# Mutational analysis of a minibinder against an Anaeromyxobacter spore coat protein U domain-containing protein

The target is a spore coat protein U domain-containing protein from Anaeromyxobacter.

Target sequence: MHFMPRALSLVVRLAFRRLSLAPKRERRVRALAGAFAVGLALAAAAEERVYVLRTQEDGSVVPDCPADDTVKLGALVFAPRTRSRDGLAMEEDVAPPIGTAVGCGRLLTQTPFDTQVRNPFALKLELESGIITARGDCTVTSVSFPVPDLPDPLLLLGCTLAVDKDPSAGILNGSATSTSVFTPTALPGYRTGSFWTLLLYVDDLFAGR

Starting minibinder sequence: MTEKQKKDAEELAKLLREIMKRVVKSPSKGMFSPEVWLNLLTFAFKRKYPSLPKSVVRKIVKEVMDEFFN

This is the structural model for those sequences.
């Protein structure tokens, strides 16, 4: 585990050195320092959890976003277990949703390819296991008519969000990243929505569920 | 405007009306504000009809969108 804070590691090292220098008090102080060191190591331990989530808009989730936001996403969430290996997205689509997603943001650029403008976005996932929030930016990289016979434009975008710390749920940090192919309309053969990779670092003391 | 520009402007408006008929029925209609829709569609159509000045594309897109949004 390489996430142990440097200051915490230093304190543990210094405590053990002092225990080694004192003769008989050394065993008592060493025992107390050892119990402290084990407690600190357990508190610093974290479990990595990775989820692949799919969001799908169907009109049933109404986003509660600030009035000034210009991007408001309300979607059902699905979490296929082994979807990439199976290649059978239809089986994942018939599974019940595992929660909802609300995304709120602003599209500040007037040109989708302007990488100098950040488009802030905040995501709230309400899952059976709890609430996860994240915030960061999204980039629209393309808006085009990709083929002559396709009447609607396609939108390509990606988001990179930092997961908010939540001590009550044991969430230390993480990331939520997406790659999306979106069309303003539902087109045959095109799957509108977002795939999210959610990486969480969860305190092992809270992960004892 | 040239003859090509007039033809392109007419084609833009016709195509956008068909797109807007689908947009208003989409569950994703409310995902973007009207201003964001205007910006994205203007960009897409400017690339599709490069002969038209951006201001002309934006004006046409706004006029057609106004037929469908409120």
């Amino acid at each position: 585990m390489h996430f142990m804070p440097r200051a915490l590691s230093l304190v543990v090292r210094l405590a053990f050195r002092r225990l080694s220098l004192a003769p008989k008090r050394e065993r008592r102080v060493r025992a107390l320092a050892g119990a402290f060191a084990v407690g600190l190591a357990l508190a610093a331990a974290a479990e990595e959890r990775v989820y692949v989530l799919r969001t799908q808009e169907d009109g049933s989730v109404v986003p509660d976003c600030p009035a000034d936001d210009t991007v408001k996403l309300g979607a059902l969430v699905f979490a296929p277990r082994t979807r990439s290996r199976d290649g059978l997205a239809m089986e994942e689509d018939v599974a019940p949703p595992i929660g909802t997603a609300v995304g709120c943001g602003r599209l500040l650029t007037q040109t989708p390819f302007d990488t100098q403008v950040r488009n802030p976005f905040a995501l709230k996932l309400e899952l059976e296991s709890g609430i996860i929030t994240a915030r960061g930016d999204c980039t629209v990289t393309s808006v085009s008519f990709p083929v002559p016979d396709l009447p609607d434009p396609l939108l390509l975008l990606g988001c990179t969000l930092a997961v908010d710390k939540d001590p009550s749920a044991g969430i230390l940090n993480g990331s939520a990243t997406s790659t999306s192919v979106f069309t303003p309309t539902a087109l045959p053969g095109y799957r509108t929505g977002s795939f999210w990779t959610l990486l969480l670092y969860v305190d092992d003391l809270f992960a004892g569920r | 405007m040239t003859e090509k520009q007039k033809k392109d402007a007419e084609e833009l408006a016709k195509l956008l009306r068909e797109i807007m008929k689908r947009v208003v029925k989409s569950p994703s209609k409310g995902m973007f504000s009207p201003e964001v829709w205007l910006n994205l569609l203007t960009f897409a159509f400017k690339r599709k009809y490069p002969s038209l000045p951006k201001s002309v594309v934006r004006k046409i897109v706004k006029e057609v969108m106004d037929e469908f949004f409120n």

All structures are computed, and every effect on binding is a prediction drawn from them rather than a measurement.

## Round 1: V23P+M31F

The V23P+M31F variant is expected to bind far more weakly than the starting design. Originally, V23 in binder helix 1 touches target P184, while binder loop residue M31 contacts target L73 and F182 and forms a backbone hydrogen bond with K72. The variant cannot be reliably placed on the target. Proline may disrupt the helix, or phenylalanine may fit poorly.

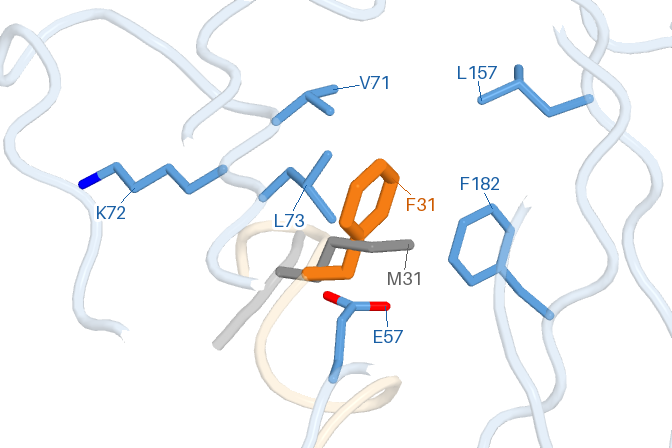
Binder M31F near target K72, L73 and F182, with the old side chain gray, the new one orange and target residues blue. Dashes in these pictures mark polar contacts in a single prediction; a bond that most other predictions lack is treated as absent in the text.

## Round 2: M31L

M31L registers as a possible affinity gain. Binder L31 keeps methionine's contacts with target L73 and F182 and the backbone bond to K72, so the contacts alone do not explain the improvement. The less flexible leucine may settle more readily onto this hydrophobic strand surface. M31L enters the parent sequence.

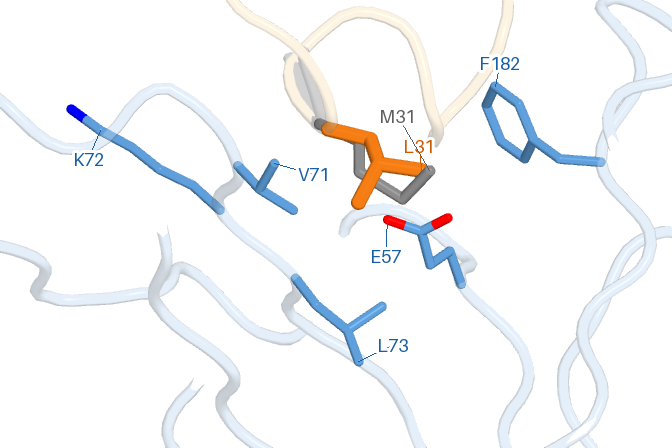
Binder M31L beside target V71, K72, L73 and F182.

## Round 3: I19L+V23W+S33Y

The I19L+V23W+S33Y combination is predicted to severely compromise affinity. In the parent sequence, I19 of helix 1 meets target F145, D152 and P184, V23 also touches P184, and loop residue S33 pairs with the backbone of target T70. No dependable binding mode emerges, perhaps because the new aromatic rings crowd sites that held small side chains.

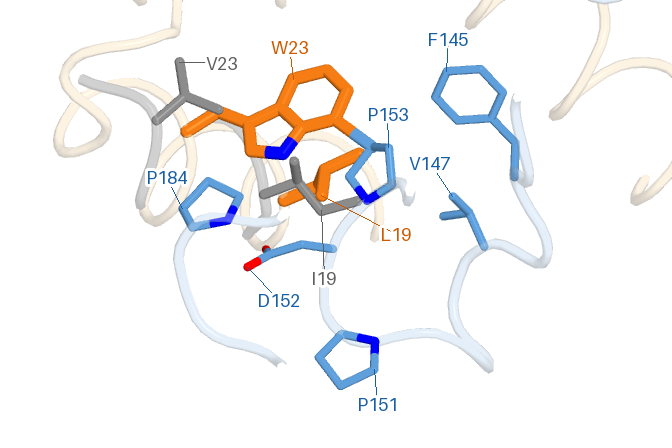
Binder I19L+V23W near target F145, D152 and P184.

## Round 4: L12A+W37M+V64I

Under L12A+W37M+V64I, predicted affinity moves upward. W37 in binder helix 2 rests against target F182, whereas M37 has no persistent partner. Binder positions 12 and 64, in helices 1 and 3, lack stable target contacts before and after.

Elsewhere, binder V36, A44 and K48 pick up target T70, P153 and P146, respectively, while binder I19 leaves target D152. The benefit may come indirectly from how helix 2 sits, but cannot be assigned to one mutation. All three are carried forward.

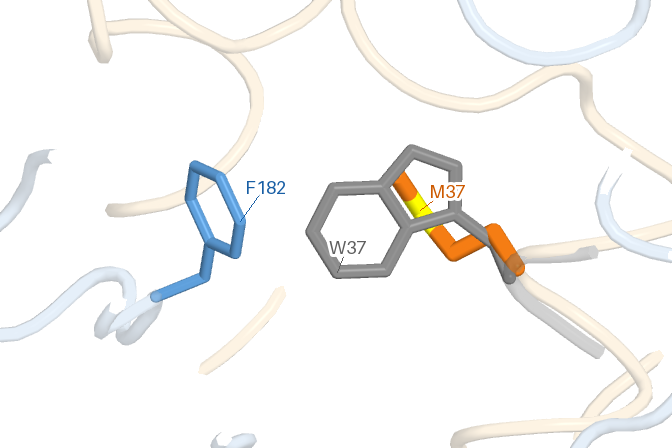
Binder W37M beside target F182.

## Round 5: S33Y+V36A+A44R

The likely effect of S33Y+V36A+A44R is much weaker modeled binding. Beforehand, binder S33 and V36 both engage target T70, V36 also reaches target L107, and A44 of helix 2 lies against target F145 and P153. The variant has no trustworthy placement. Alanine may remove useful packing, while arginine or tyrosine may be too bulky.

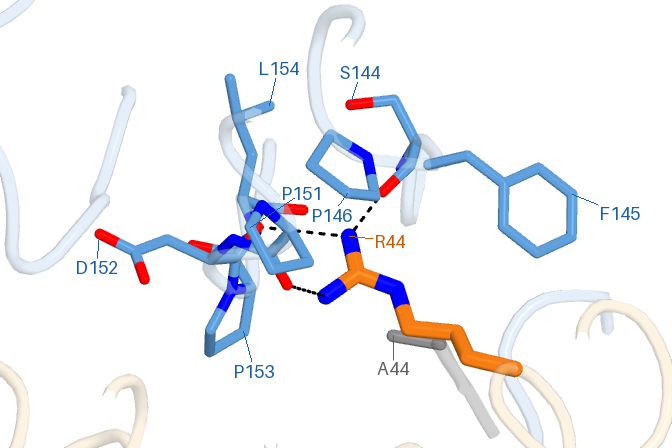
Binder A44R among target F145, P151, D152 and P153.

## Round 6: F43E+F45V+K48V

With F43E+F45V+K48V in helix 2, the binder is predicted to bind far worse, and its position shifts. Binder residue 43 trades target T111, P112 and V143 for F113. Binder residues 45 and 48 both lose target F145, although V48 retains P146. Placing a charge against a nonpolar patch while shrinking two neighbors probably costs hydrophobic burial.

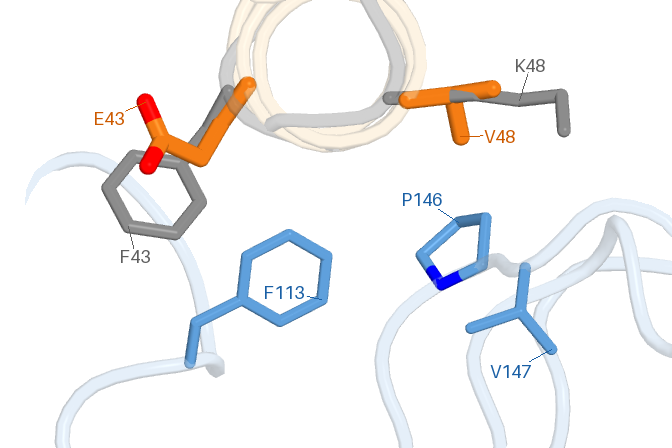
Binder F43E+K48V near target F113, P146 and V147, with the old binder superimposed on the new pose.

## Round 7: L40I+A44S

For the L40I+A44S variant, binding is expected to be stronger than that of the parent sequence. In helix 2, binder residue 40 exchanges target L155 for P112, F113 and P184, while residue 44 keeps target F145 and switches from P153 to P151.

The binder also repositions. Its L15 moves from target F145 to P151, its I19 moves from target P153 to P151 and T185, and its V23 leaves target P184. Branched isoleucine may nest better among the proline and phenylalanine rings, although its contribution is not separable from serine's. Both mutations join the parent sequence.

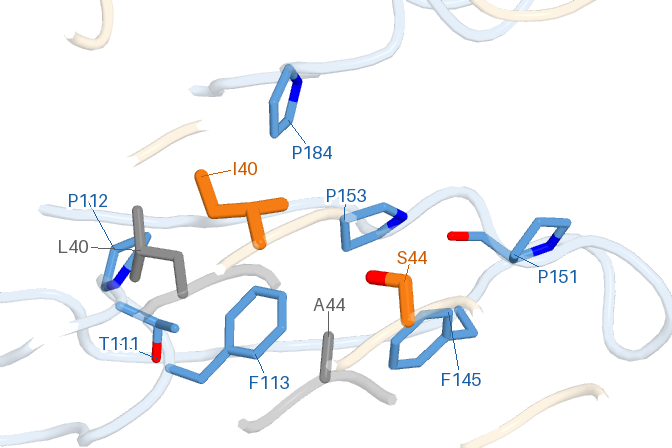
Binder L40I+A44S with target P112, F113, F145, P151 and P184.

## Round 8: M37V+L41R+F43L

M37V+L41R+F43L registers as a large predicted affinity loss. In helix 2, binder residue 37 loses target P184, while residue 43 stays on target F113. Binder L41 only grazes target T185, but R41 forms a salt bridge with D152 and a hydrogen bond to the P184 backbone.

Meanwhile, binder R22 loses its own bridge to target D152, along with its T185 bond and P188 contact. The arginines may compete for one carboxylate, and new contacts elsewhere apparently do not compensate.

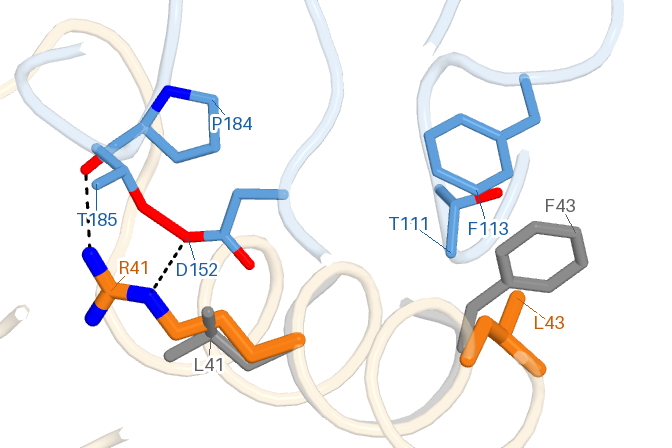
Binder L41R+F43L near target F113, D152, P184 and T185.

## Round 9: R22P+F43L

The R22P+F43L pair greatly compromises computed affinity. R22 in binder helix 1 pairs with target D152, donates hydrogen bonds to the T185 and A186 backbones, and touches P188. Proline keeps none of these interactions and may distort the helix. Binder L43 retains target F113, making R22P the likelier cause, although F43L is common to this loss and the previous one.

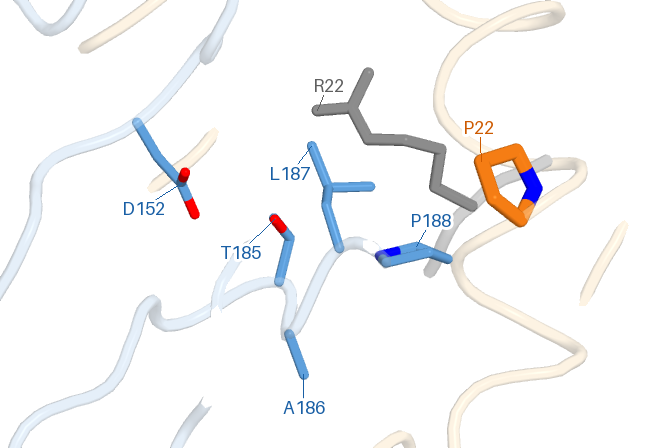
Binder R22P beside target D152, T185, A186 and P188.

## Round 10: N39L

Under N39L, modeled affinity moves sharply downward. N39 in binder helix 2 forms a hydrogen bond to the backbone of target Q110. Leucine still touches Q110 but cannot make that bond. The binder shifts, and its L15 and I19 leave target P151, suggesting that this polar contact helps align the wider interface.

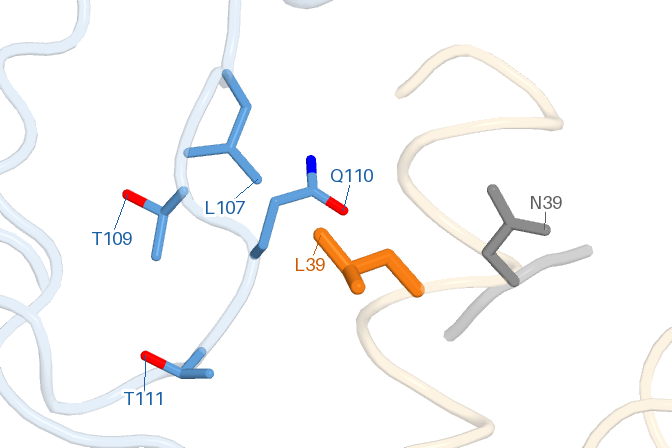
Binder N39L near target L107, T109, Q110 and T111.

## Round 11: V36L+F43W

The expected effect of V36L+F43W is that binding gets much weaker. In helix 2 of the parent sequence, V36 sits against target T70 and L107, and F43 against target F113. The variant yields no reliable complex. Both replacements remain hydrophobic but are larger, so one or both sites may have little spare room.

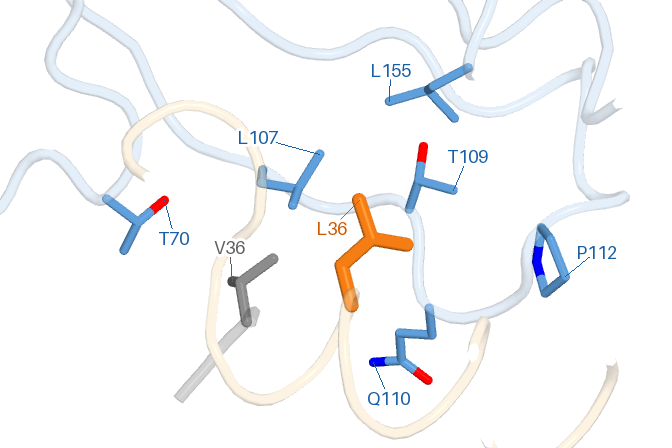
Binder V36L among target T70, L107, P112 and L155.

## Round 12: L31N+F45Y

With L31N+F45Y in place, the binder is expected to bind much worse. Its loop residue 31 keeps target K72 and L73 and gains a hydrogen bond to E57, but loses V71 and F182. Binder residue 45 leaves target P151, and binder R22 loses its salt bridge and backbone-directed hydrogen bonds. Added polarity seems poorly suited to one or both nonpolar sites.

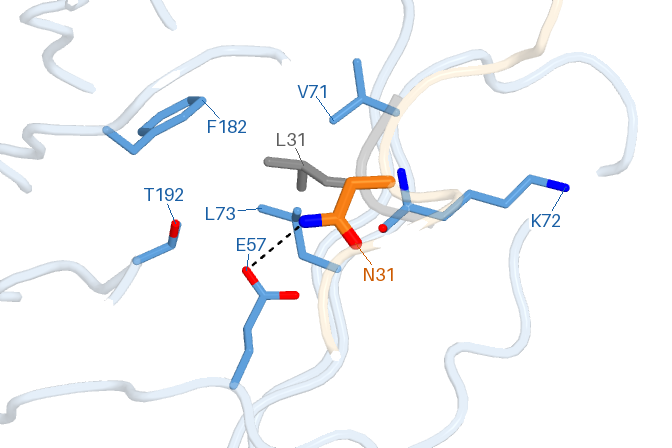
Binder L31N with target E57, V71, K72, L73 and F182.

## Round 13: L15Y

For the L15Y variant, predicted binding is on par with that of the parent sequence. L15 in binder helix 1 touches target P151. Tyrosine additionally reaches L150 and forms a hydrogen bond with D152, but binder I19 loses P151. These changes may cancel, and L15 is retained.

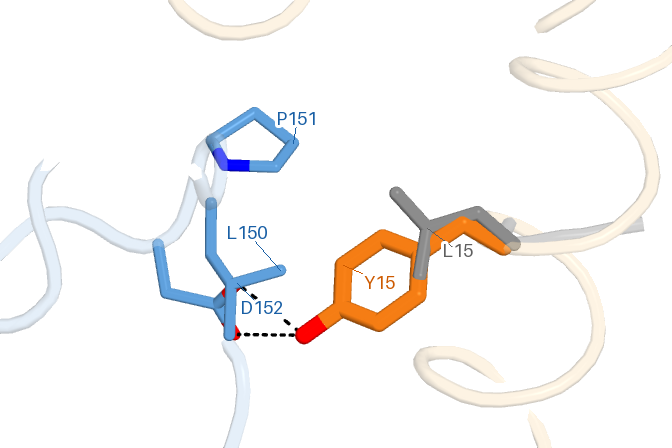
Binder L15Y beside target L150, P151 and D152.

## Round 14: I19V+P27N+F45E

I19V+P27N+F45E registers as a large loss of computed affinity. Binder residue 19 keeps target P151 but loses T185. In the binder loop, P27 lies against target E57 and D58, whereas N27 merely brushes D58 and G59. Binder residue 45 leaves target P151, and the bridge from binder R22 to target D152 breaks again. A looser loop and reduced hydrophobic packing could both contribute.

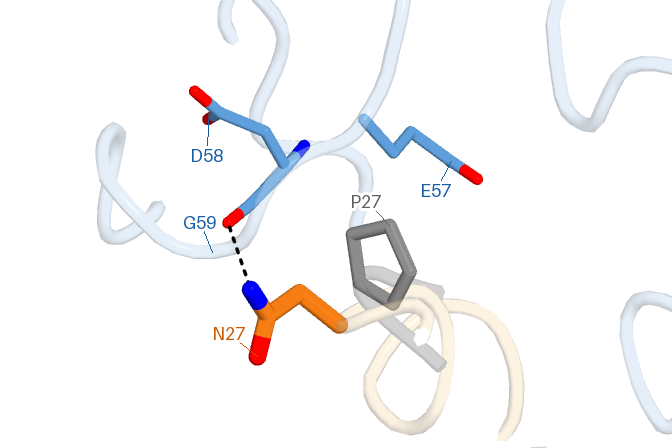
Binder P27N near target E57, D58 and G59.

## Round 15: F32H+I40S+F45M

The F32H+I40S+F45M combination is predicted to compromise affinity severely, leaving no well-defined complex. In the parent sequence, loop residue F32 nestles among target V71, L107, P112, F182 and P184. Binder I40 shares target P112 and P184, and binder F45 covers target P151. Polar replacements at 32 and 40 probably undermine their shared hydrophobic cluster.

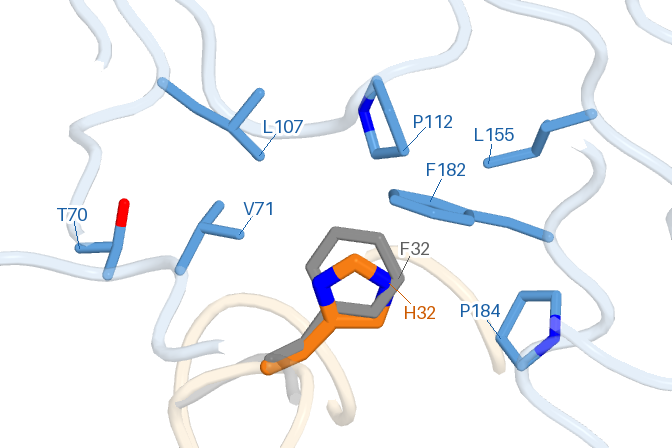
Binder F32H near target V71, L107, P112, F182 and P184, with the variant superimposed on the earlier design's pose.

## Round 16: S28D+F32L

Under S28D+F32L, predicted affinity falls steeply, and the binder's placement becomes uncertain. Binder loop residue S28 normally forms a hydrogen bond with target E57 and touches T192. Aspartate may repel that glutamate, while leucine may underfill the hydrophobic site of binder F32.

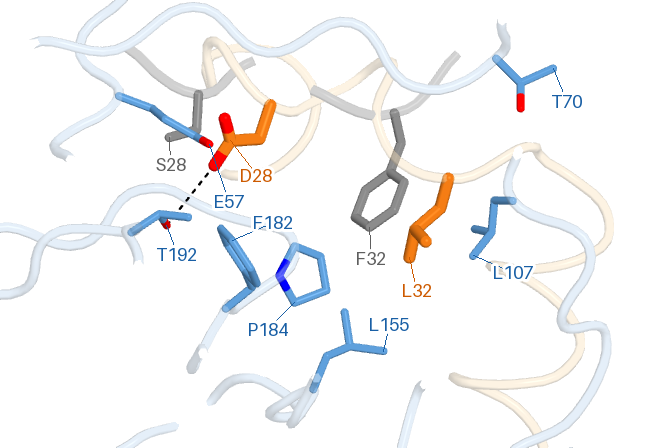
Binder S28D+F32L with target E57, L107, F182, P184 and T192.

## Round 17: L15V+R47Q

The predicted effect of L15V+R47Q is much weaker binding. Binder residue 15 loses target P151. In helix 2, Q47 still touches target F145 as arginine does, but binder S44 no longer reaches it. The shorter side chains may cover this target loop less well, although these modest contact changes do not fully explain so large a drop.

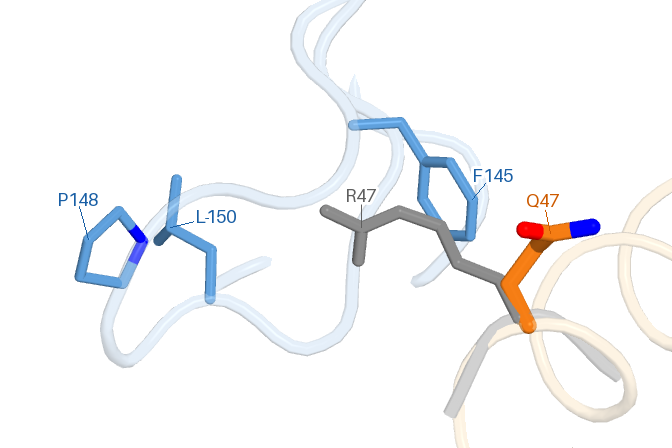
Binder R47Q beside target F145, P148 and L150.

## Resulting design and target preferences

The best design comes from round 7 and carries L12A+M31L+W37M+L40I+A44S+V64I. It is predicted to bind far better than the starting design, with a confidently modeled interface.

Final sequence: MTEKQKKDAEEAAKLLREIMKRVVKSPSKGLFSPEVMLNILTFSFKRKYPSLPKSVVRKIVKEIMDEFFN

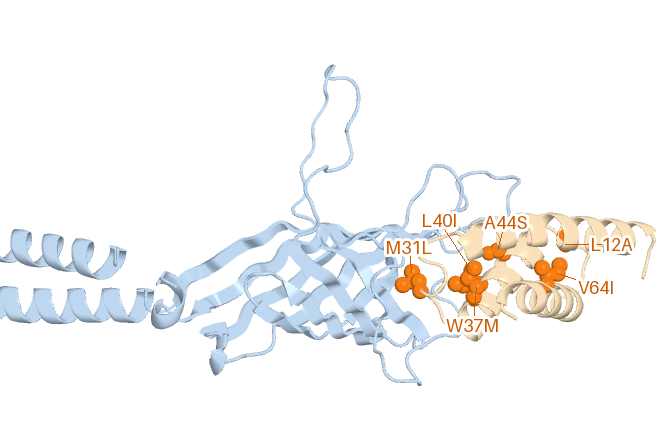
The final complex, with the target pale blue, the binder pale orange and side chains that differ from the start as orange spheres.

The predictions favor a closely fitted hydrophobic center. Binder L31 and aromatic F32 together cover target V71, L73, L107 and F182, while the backbones of binder residues 31 and 33 pair with target K72 and T70. Binder V36, I40 and F43 extend this surface across target L107, P112, F113 and P184. The target loop bearing F145 and P151 appears to suit a small residue at binder position 44 and hydrophobic residues at 15, 19 and 45, with tyrosine tolerated at 15.

Around this center, the predictions favor three polar anchors on the binder: R22 for target D152 and the T185 and A186 backbones, S28 for target E57, and N39 for the target Q110 backbone. Of these, only N39 is tested in isolation, and leucine is strongly disfavored there.

The combined mutations suggest, less directly, avoiding proline in helix 1, extra bulk at binder positions 23, 33, 36 and 44, polar residues at 31, 32 and 40, acidic residues at 28, 43 and 45, and a second arginine competing for target D152.